# Editing a minibinder against a DUF3237 protein

The target is a DUF3237 domain-containing protein from Sphingomonadales.

Target sequence: MMMMDFSTQDMPSPDLEEAFRVTLVFGATADVGRLATGGARTVRPVTGGRIDGARLRGMIVSGSETSLTRLDGVTTAELSYLIQTEDGAIVRMTGMGVTSDCRRADDQSFDGMRMTIMFEVDEQSSHAWLATRAFIAERPRDSDTSIIMQIV

Starting minibinder: HRRVKMEEKTKKKVVKLLVEIYEEDGDELDQSLQSILEFFVEDKDDEKKAVKWLELFTFEMLENLAKKLKEQADSDKIKEFEKIVKENQ

Folding the sequences together gives this model.
Amino acid sequence: MMMMDFSTQDMPSPDLEEAFRVTLVFGATADVGRLATGGARTVRPVTGGRIDGARLRGMIVSGSETSLTRLDGVTTAELSYLIQTEDGAIVRMTGMGVTSDCRRADDQSFDGMRMTIMFEVDEQSSHAWLATRAFIAERPRDSDTSIIMQIV
Amino acid sequence: HRRVKMEEKTKKKVVKLLVEIYEEDGDELDQSLQSILEFFVEDKDDEKKAVKWLELFTFEMLENLAKKLKEQADSDKIKEFEKIVKENQ
Repeated sequence: MMMMDFSTQDMPSPDLEEAFRVTLVFGATADVGRLATGGARTVRPVTGGRIDGARLRGMIVSGSETSLTRLDGVTTAELSYLIQTEDGAIVRMTGMGVTSDCRRADDQSFDGMRMTIMFEVDEQSSHAWLATRAFIAERPRDSDTSIIMQIV
Repeated sequence: HRRVKMEEKTKKKVVKLLVEIYEEDGDELDQSLQSILEFFVEDKDDEKKAVKWLELFTFEMLENLAKKLKEQADSDKIKEFEKIVKENQ
């Protein structure tokens, strides 16, 4: 078999490029408890924060992180933040995250949360490019800072 | 839930006070609080912009900031900040 198999060569490998750093301030954790649908739910309101990147600096003015710890021990999270940028735009940031389970430690043990990230902003904003790109993020365990990377 | 209502003079005083808290107590604060105060430190020479950052806070956000600062550091400037927040609710 040639490495020239066309199906693999027509799909270029993406690269990751750091785009932003996000630091959060959380309010008091709310424990929803064990759900009838399975798992334990907690919610952390976001009471402040910042986002920094080469093209944008902003303040996180509201939001939440809603986590579910499943019966298999894996924790997932839903993220929703509202950002006001230095130049006055309003940007919505949302995402879905999964944390590492120590039982899954192998030769690739990232310890923390990995997330998919999406942005929404007015179509006429100078920040409208955010809504046309794909982003992922990582937040190491015990860190309040996430690194957001663009898939290029 | 509501943006704080402060006289412009008071806002300028608060911005200056937050910069001083960062300079005097910053090494006792966790990274999240340092990062919030850095908005004011980074723009301390552009008072209008620093005040605009402050104007994004609701009363609840300012009260929470004051509470978290008091939990992590014991200084007269943090007590003064808390007093101003309470007086302007």

Every structure and binding outcome here is a computational prediction, not a measurement.

## 1. What do D27E, F39N and L56M do together?

In the starting binder, our first template, F39 rests against target R50, G58 and M59, L56 meets target M59, V61 and Q84, and D27 makes no lasting contact. Predicted affinity falls, so the template stays. N39 hydrogen-bonds to target R50 but leaves G58 and M59, while M56 trades target V61 for E86. Losing the aromatic ring may be the cost, though the edits are confounded.

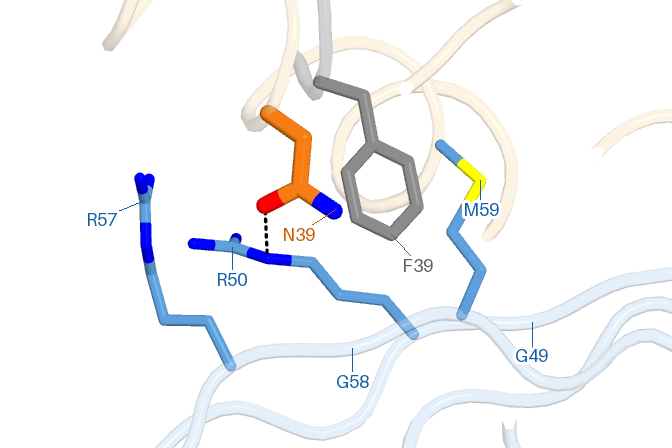
F39N beside target G49, R50, R57, G58 and M59, with the old side chain gray, the new orange and the target blue. Each close-up shows one of several predicted models, with close polar atoms joined by dashes; the text follows the consensus of the predictions, so the two can differ.

## 2. Does Q31S matter?

Binder Q31 only grazes target T23 and T145. Predicted affinity is about unchanged, and the edit is not kept. Serine brushes the same residues.

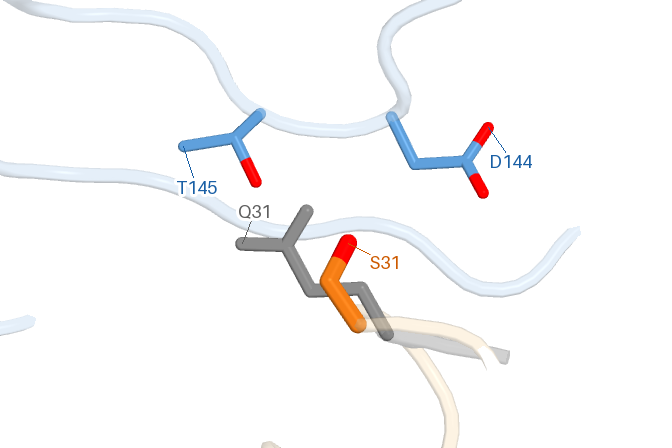
Q31S near target D144 and T145.

## 3. How do E42R, D43E and F57M fare?

Binder E42 forms salt bridges with target R50 and R57, D43 pairs with target R57, and F57 touches target M59. The variant is inferior by the score and is dropped. E43 and M57 preserve their contacts, but R42 faces the target's arginines, so repulsion is the likely problem.

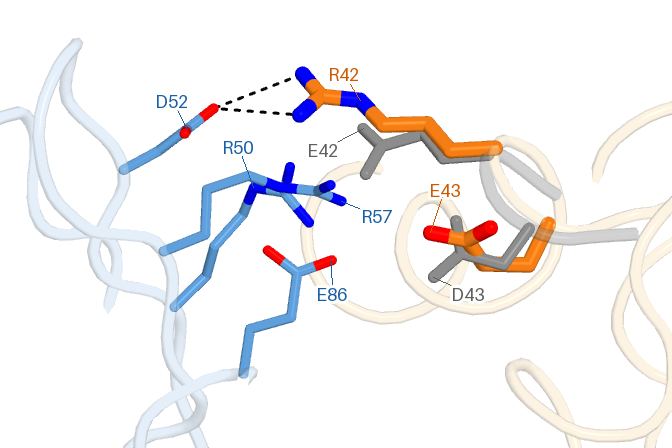
E42R and D43E with target R50, D52, R57 and E86.

## 4. What about L56M alone?

L56, on the binder's third helix, contacts target M59, V61 and Q84. Predicted affinity rises, and this variant becomes the template. M56 keeps target M59 and Q84, while binder S32 loses its hydrogen bonds to target L24 and D144. The contacts don't explain the gain, though flexible methionine may fit more comfortably. Variant 1's setback therefore probably comes from its other edits.

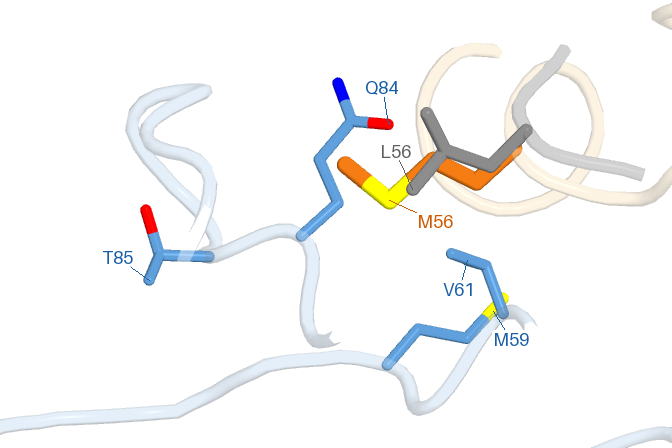
L56M with target M59, V61, Q84 and T85.

## 5. What follows from M56S?

The template's M56 lies against target M59 and Q84. The predicted effect is strongly negative, so methionine stays. Serine hydrogen-bonds to target Q84, but the binder shifts and its I36 leaves target V25 and G49. Position 56 seems to need nonpolar bulk.

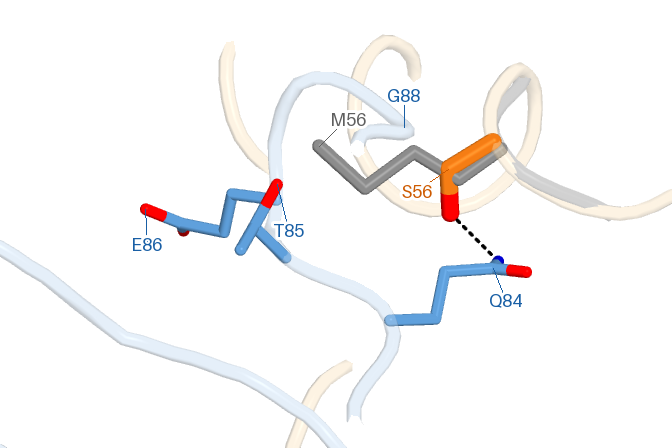
M56S near target Q84, T85, E86 and G88, with the old binder overlaid on the new pose.

## 6. What does E42R do by itself?

E42, on the binder's second helix, pairs with target R50 and R57. Reversing its charge is expected to reduce affinity greatly, and glutamate is retained. R42 finds a salt bridge to target D52, apparently too little to offset sitting beside those arginines.

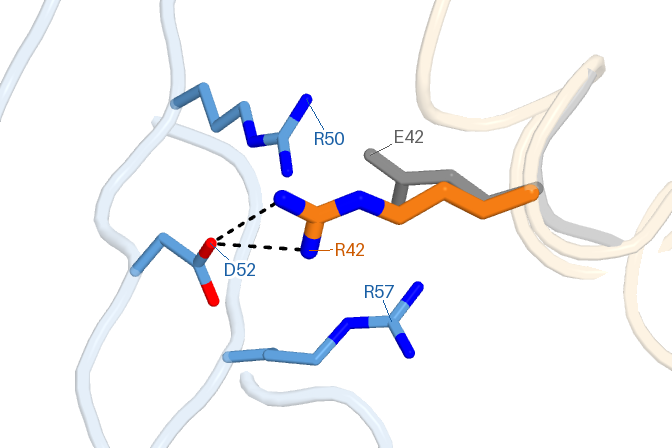
E42R with target R50, D52 and R57.

## 7. How does D43Y compare?

Binder D43 pairs with target R57 but sits near the negatively charged target E86. Predicted affinity falls steeply, leaving the template unchanged. Tyrosine hydrogen-bonds to both, while binder F39 loses target G58. Neutral hydrogen bonds seem a poor substitute for the salt bridge.

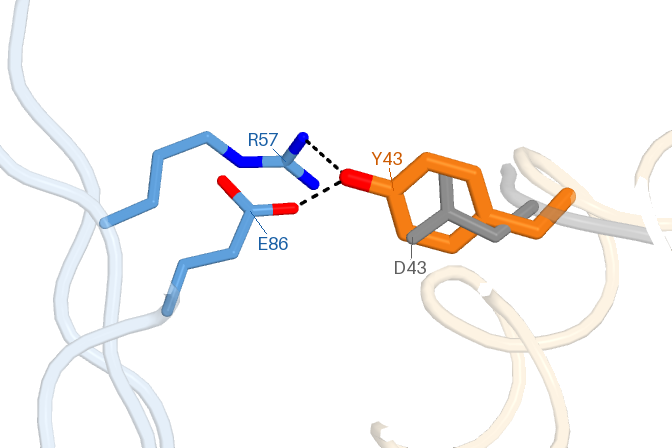
D43Y with target R57 and E86.

## 8. What comes of L18F, E38M and L62S?

Binder L18 and L62 have no consistent target contact, and E38 just brushes target R50. The variant is superior by the score, and all three edits join the template. The new side chains engage the target no more than the old, but binder N64 gains a hydrogen bond to the backbone of target F26. The benefit may be indirect, and no single edit can be credited.

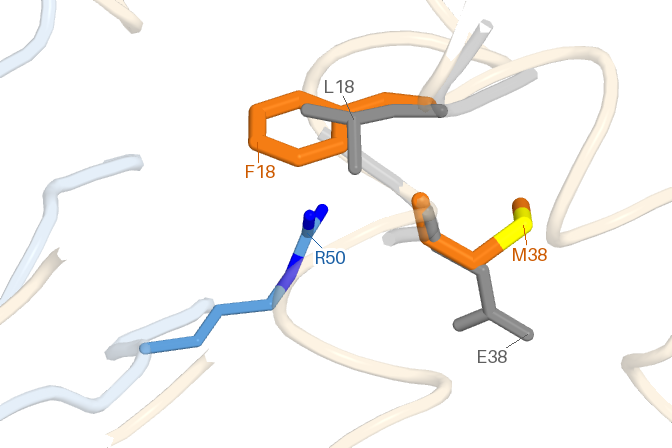
E38M and L18F, with target R50.

## 9. Does Q31E change anything?

Binder Q31 lightly touches target T23 and T145. The predicted effect is roughly neutral, so glutamine stays. Glutamate hydrogen-bonds to target T145, perhaps gaining little because water competes for such peripheral bonds.

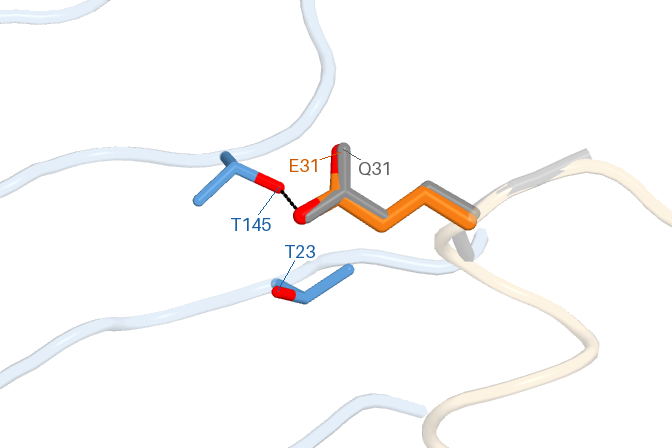
Q31E with target T23 and T145.

## 10. What if Q31E comes with S32Y and K49L?

Binder Q31 skims target T23 and T145, S32 skims target T23, L24, V25 and D144, and K49 forms a salt bridge with target E86. Predicted affinity falls sharply, and none is kept. Y32 leans on target V25, which binder I36 loses, and L49 touches target E86 without pairing charges. Since Q31E alone is neutral, crowding by tyrosine or the missing salt bridge is the likelier cause.

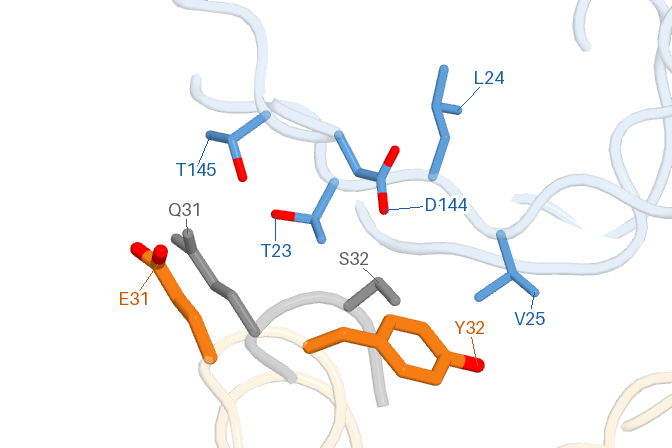
S32Y and Q31E with target T23, L24, V25, D144 and T145.

## 11. Where does S32G lead?

Binder S32 makes only glancing contact with target T23, L24, V25 and D144. The variant is far inferior by the score and is set aside. It cannot be placed reliably on the target, possibly because glycine loosens the second helix.

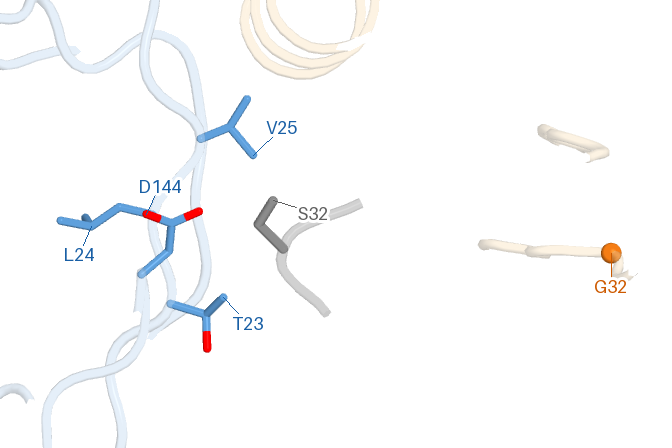
S32G overlaid on the earlier pose, with target T23, L24, V25 and D144.

## 12. How does Q31S behave on this template?

Binder Q31 still only grazes target T23 and T145. This time the predicted effect is strongly negative, and the edit is discarded. No dependable binding arrangement emerges, so contacts offer no explanation. The contrast with variant 2 suggests that an edit's effect depends on the surrounding sequence.

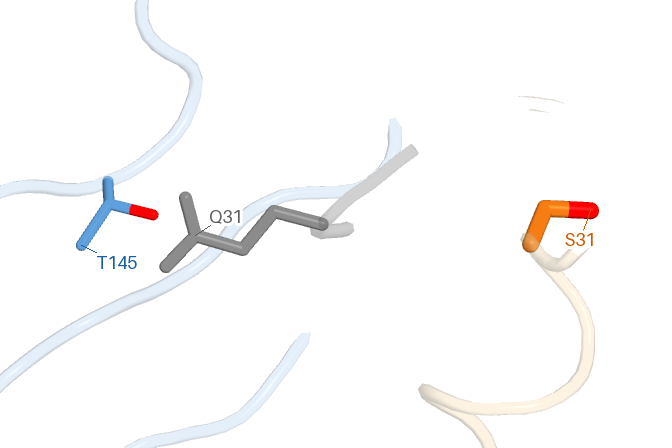
Q31S overlaid on the earlier pose, with target T145.

## 13. What happens with S35V?

Binder S35 sits against target T23. Valine is expected to reduce affinity substantially, so serine remains. The variant's position on the target is uncertain, but a branched side chain could crowd this spot or strain the helix.

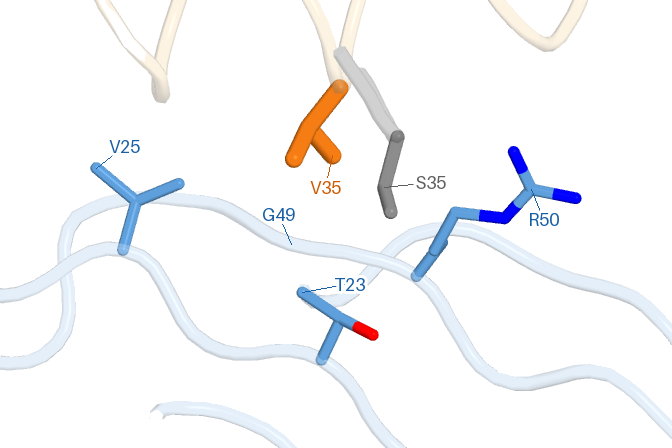
S35V with target T23, V25, G49 and R50.

## 14. What difference does F39Y make?

The ring of binder F39 lies over target R50, G58 and M59. With a hydroxyl added, predicted affinity falls a long way, and phenylalanine stays. Tyrosine keeps target R50 and M59 and hydrogen-bonds to the backbone of target I51 and G58, while binder M61 loses target T47. Together with F39N, this suggests the site prefers a purely nonpolar ring.

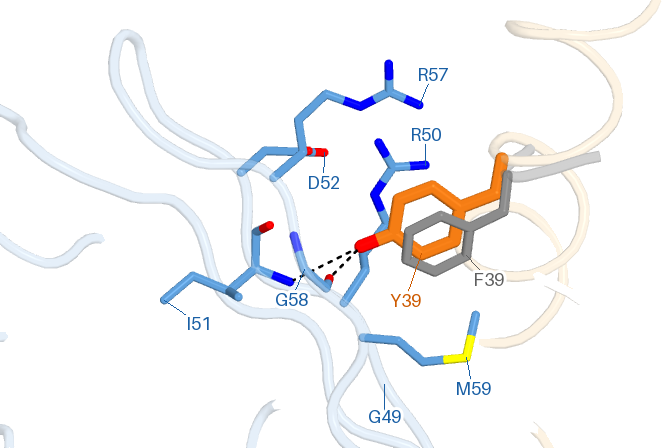
F39Y with target G49, R50, I51, D52, R57, G58 and M59.

## 15. How does N64K play out?

N64, on the binder's fourth helix, hydrogen-bonds to target T47 and the backbone of target F26. The variant is much inferior by the score and goes no further. Lysine merely brushes target G27, A28 and T47, probably because it cannot reproduce the short amide's bonding geometry.

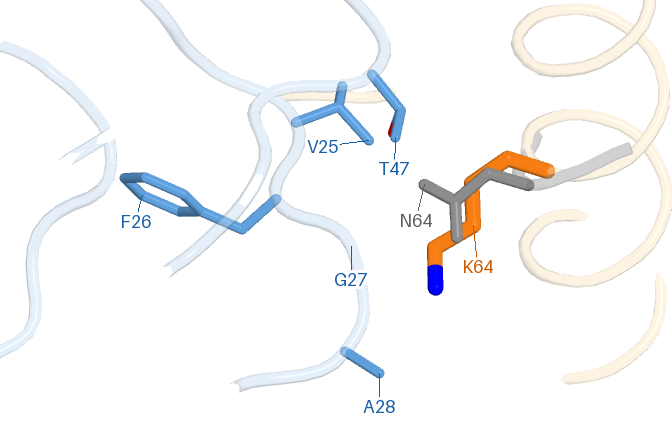
N64K with target V25, F26, G27, A28 and T47.

## 16. What is the effect of M38F?

Binder M38 scarcely reaches target R50. Predicted affinity falls heavily, so the template keeps methionine. The modelled complex is too uncertain to show why, though a rigid ring may be harder to accommodate than flexible methionine or glutamate.

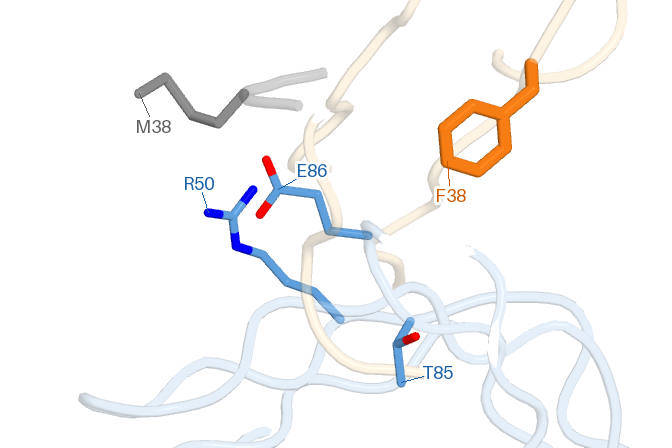
M38F overlaid on the earlier pose, with target R50, T85 and E86.

## 17. What does E60A bring?

Binder E60 has no stable contact with the target. Even so, the predicted effect is strongly negative, and glutamate stays. Alanine makes no steady contact either, but binder M61 loses target V61, and binder N64 loses its bond to target F26. E60 may help position the fourth helix.

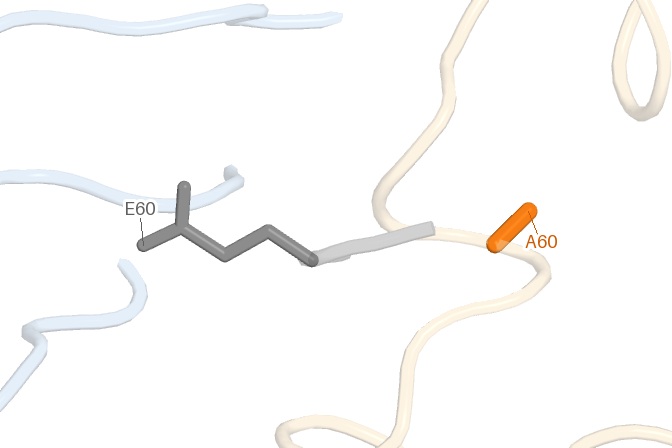
E60A with the old binder overlaid on the new pose and no target residue near enough to draw.

## 18. How does D43Q fare?

Binder D43 forms a salt bridge with target R57. Glutamine is expected to reduce affinity greatly and is not adopted. It hardly meets that arginine, which, as with D43Y, suggests the negative charge matters.

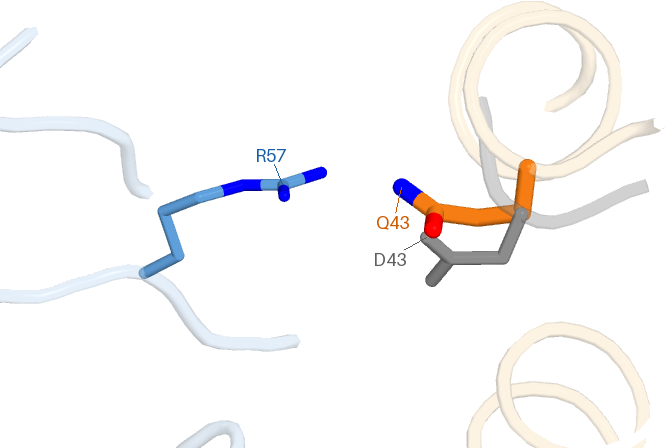
D43Q with target R57.

## What does this target want from a binder?

The best design is variant 8, carrying L18F, E38M, L56M and L62S, with predicted affinity far above the start.

Final sequence: HRRVKMEEKTKKKVVKLFVEIYEEDGDELDQSLQSILMFFVEDKDDEKKAVKWLEMFTFEMSENLAKKLKEQADSDKIKEFEKIVKENQ

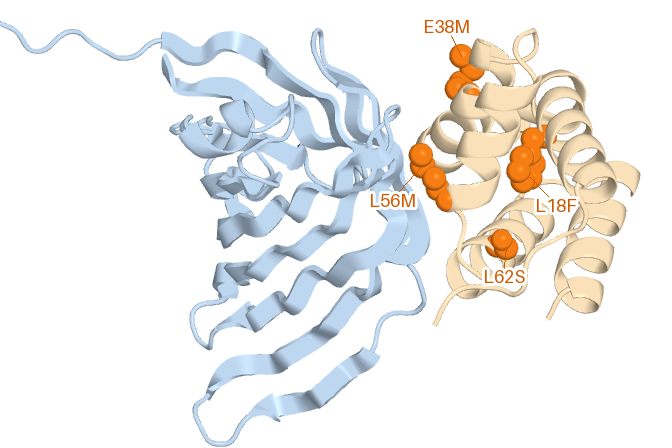
The final complex, with the target pale blue, the binder pale orange and side chains that differ from the start as orange spheres.

The predictions favor a nonpolar cluster around target M59, built from binder F39, W53, M56, F57 and M61, with phenylalanine at 39 and methionine at 56 the best of those tried. Binder L33 and I36 cover target V25. Acidic side chains at binder 42 and 43 complement target R50 and R57, while binder K49 pairs with target E86. Binder N64 and K68 hydrogen-bond to the backbone of target F26.

The predictions also favor keeping serine at binder 32 and 35, and caution in editing Q31, M38 and E60 despite their sparse contacts. They disfavor a positive charge at 42, neutral residues at 43, lysine at 64, and polar groups at 39 or 56, even when these add hydrogen bonds.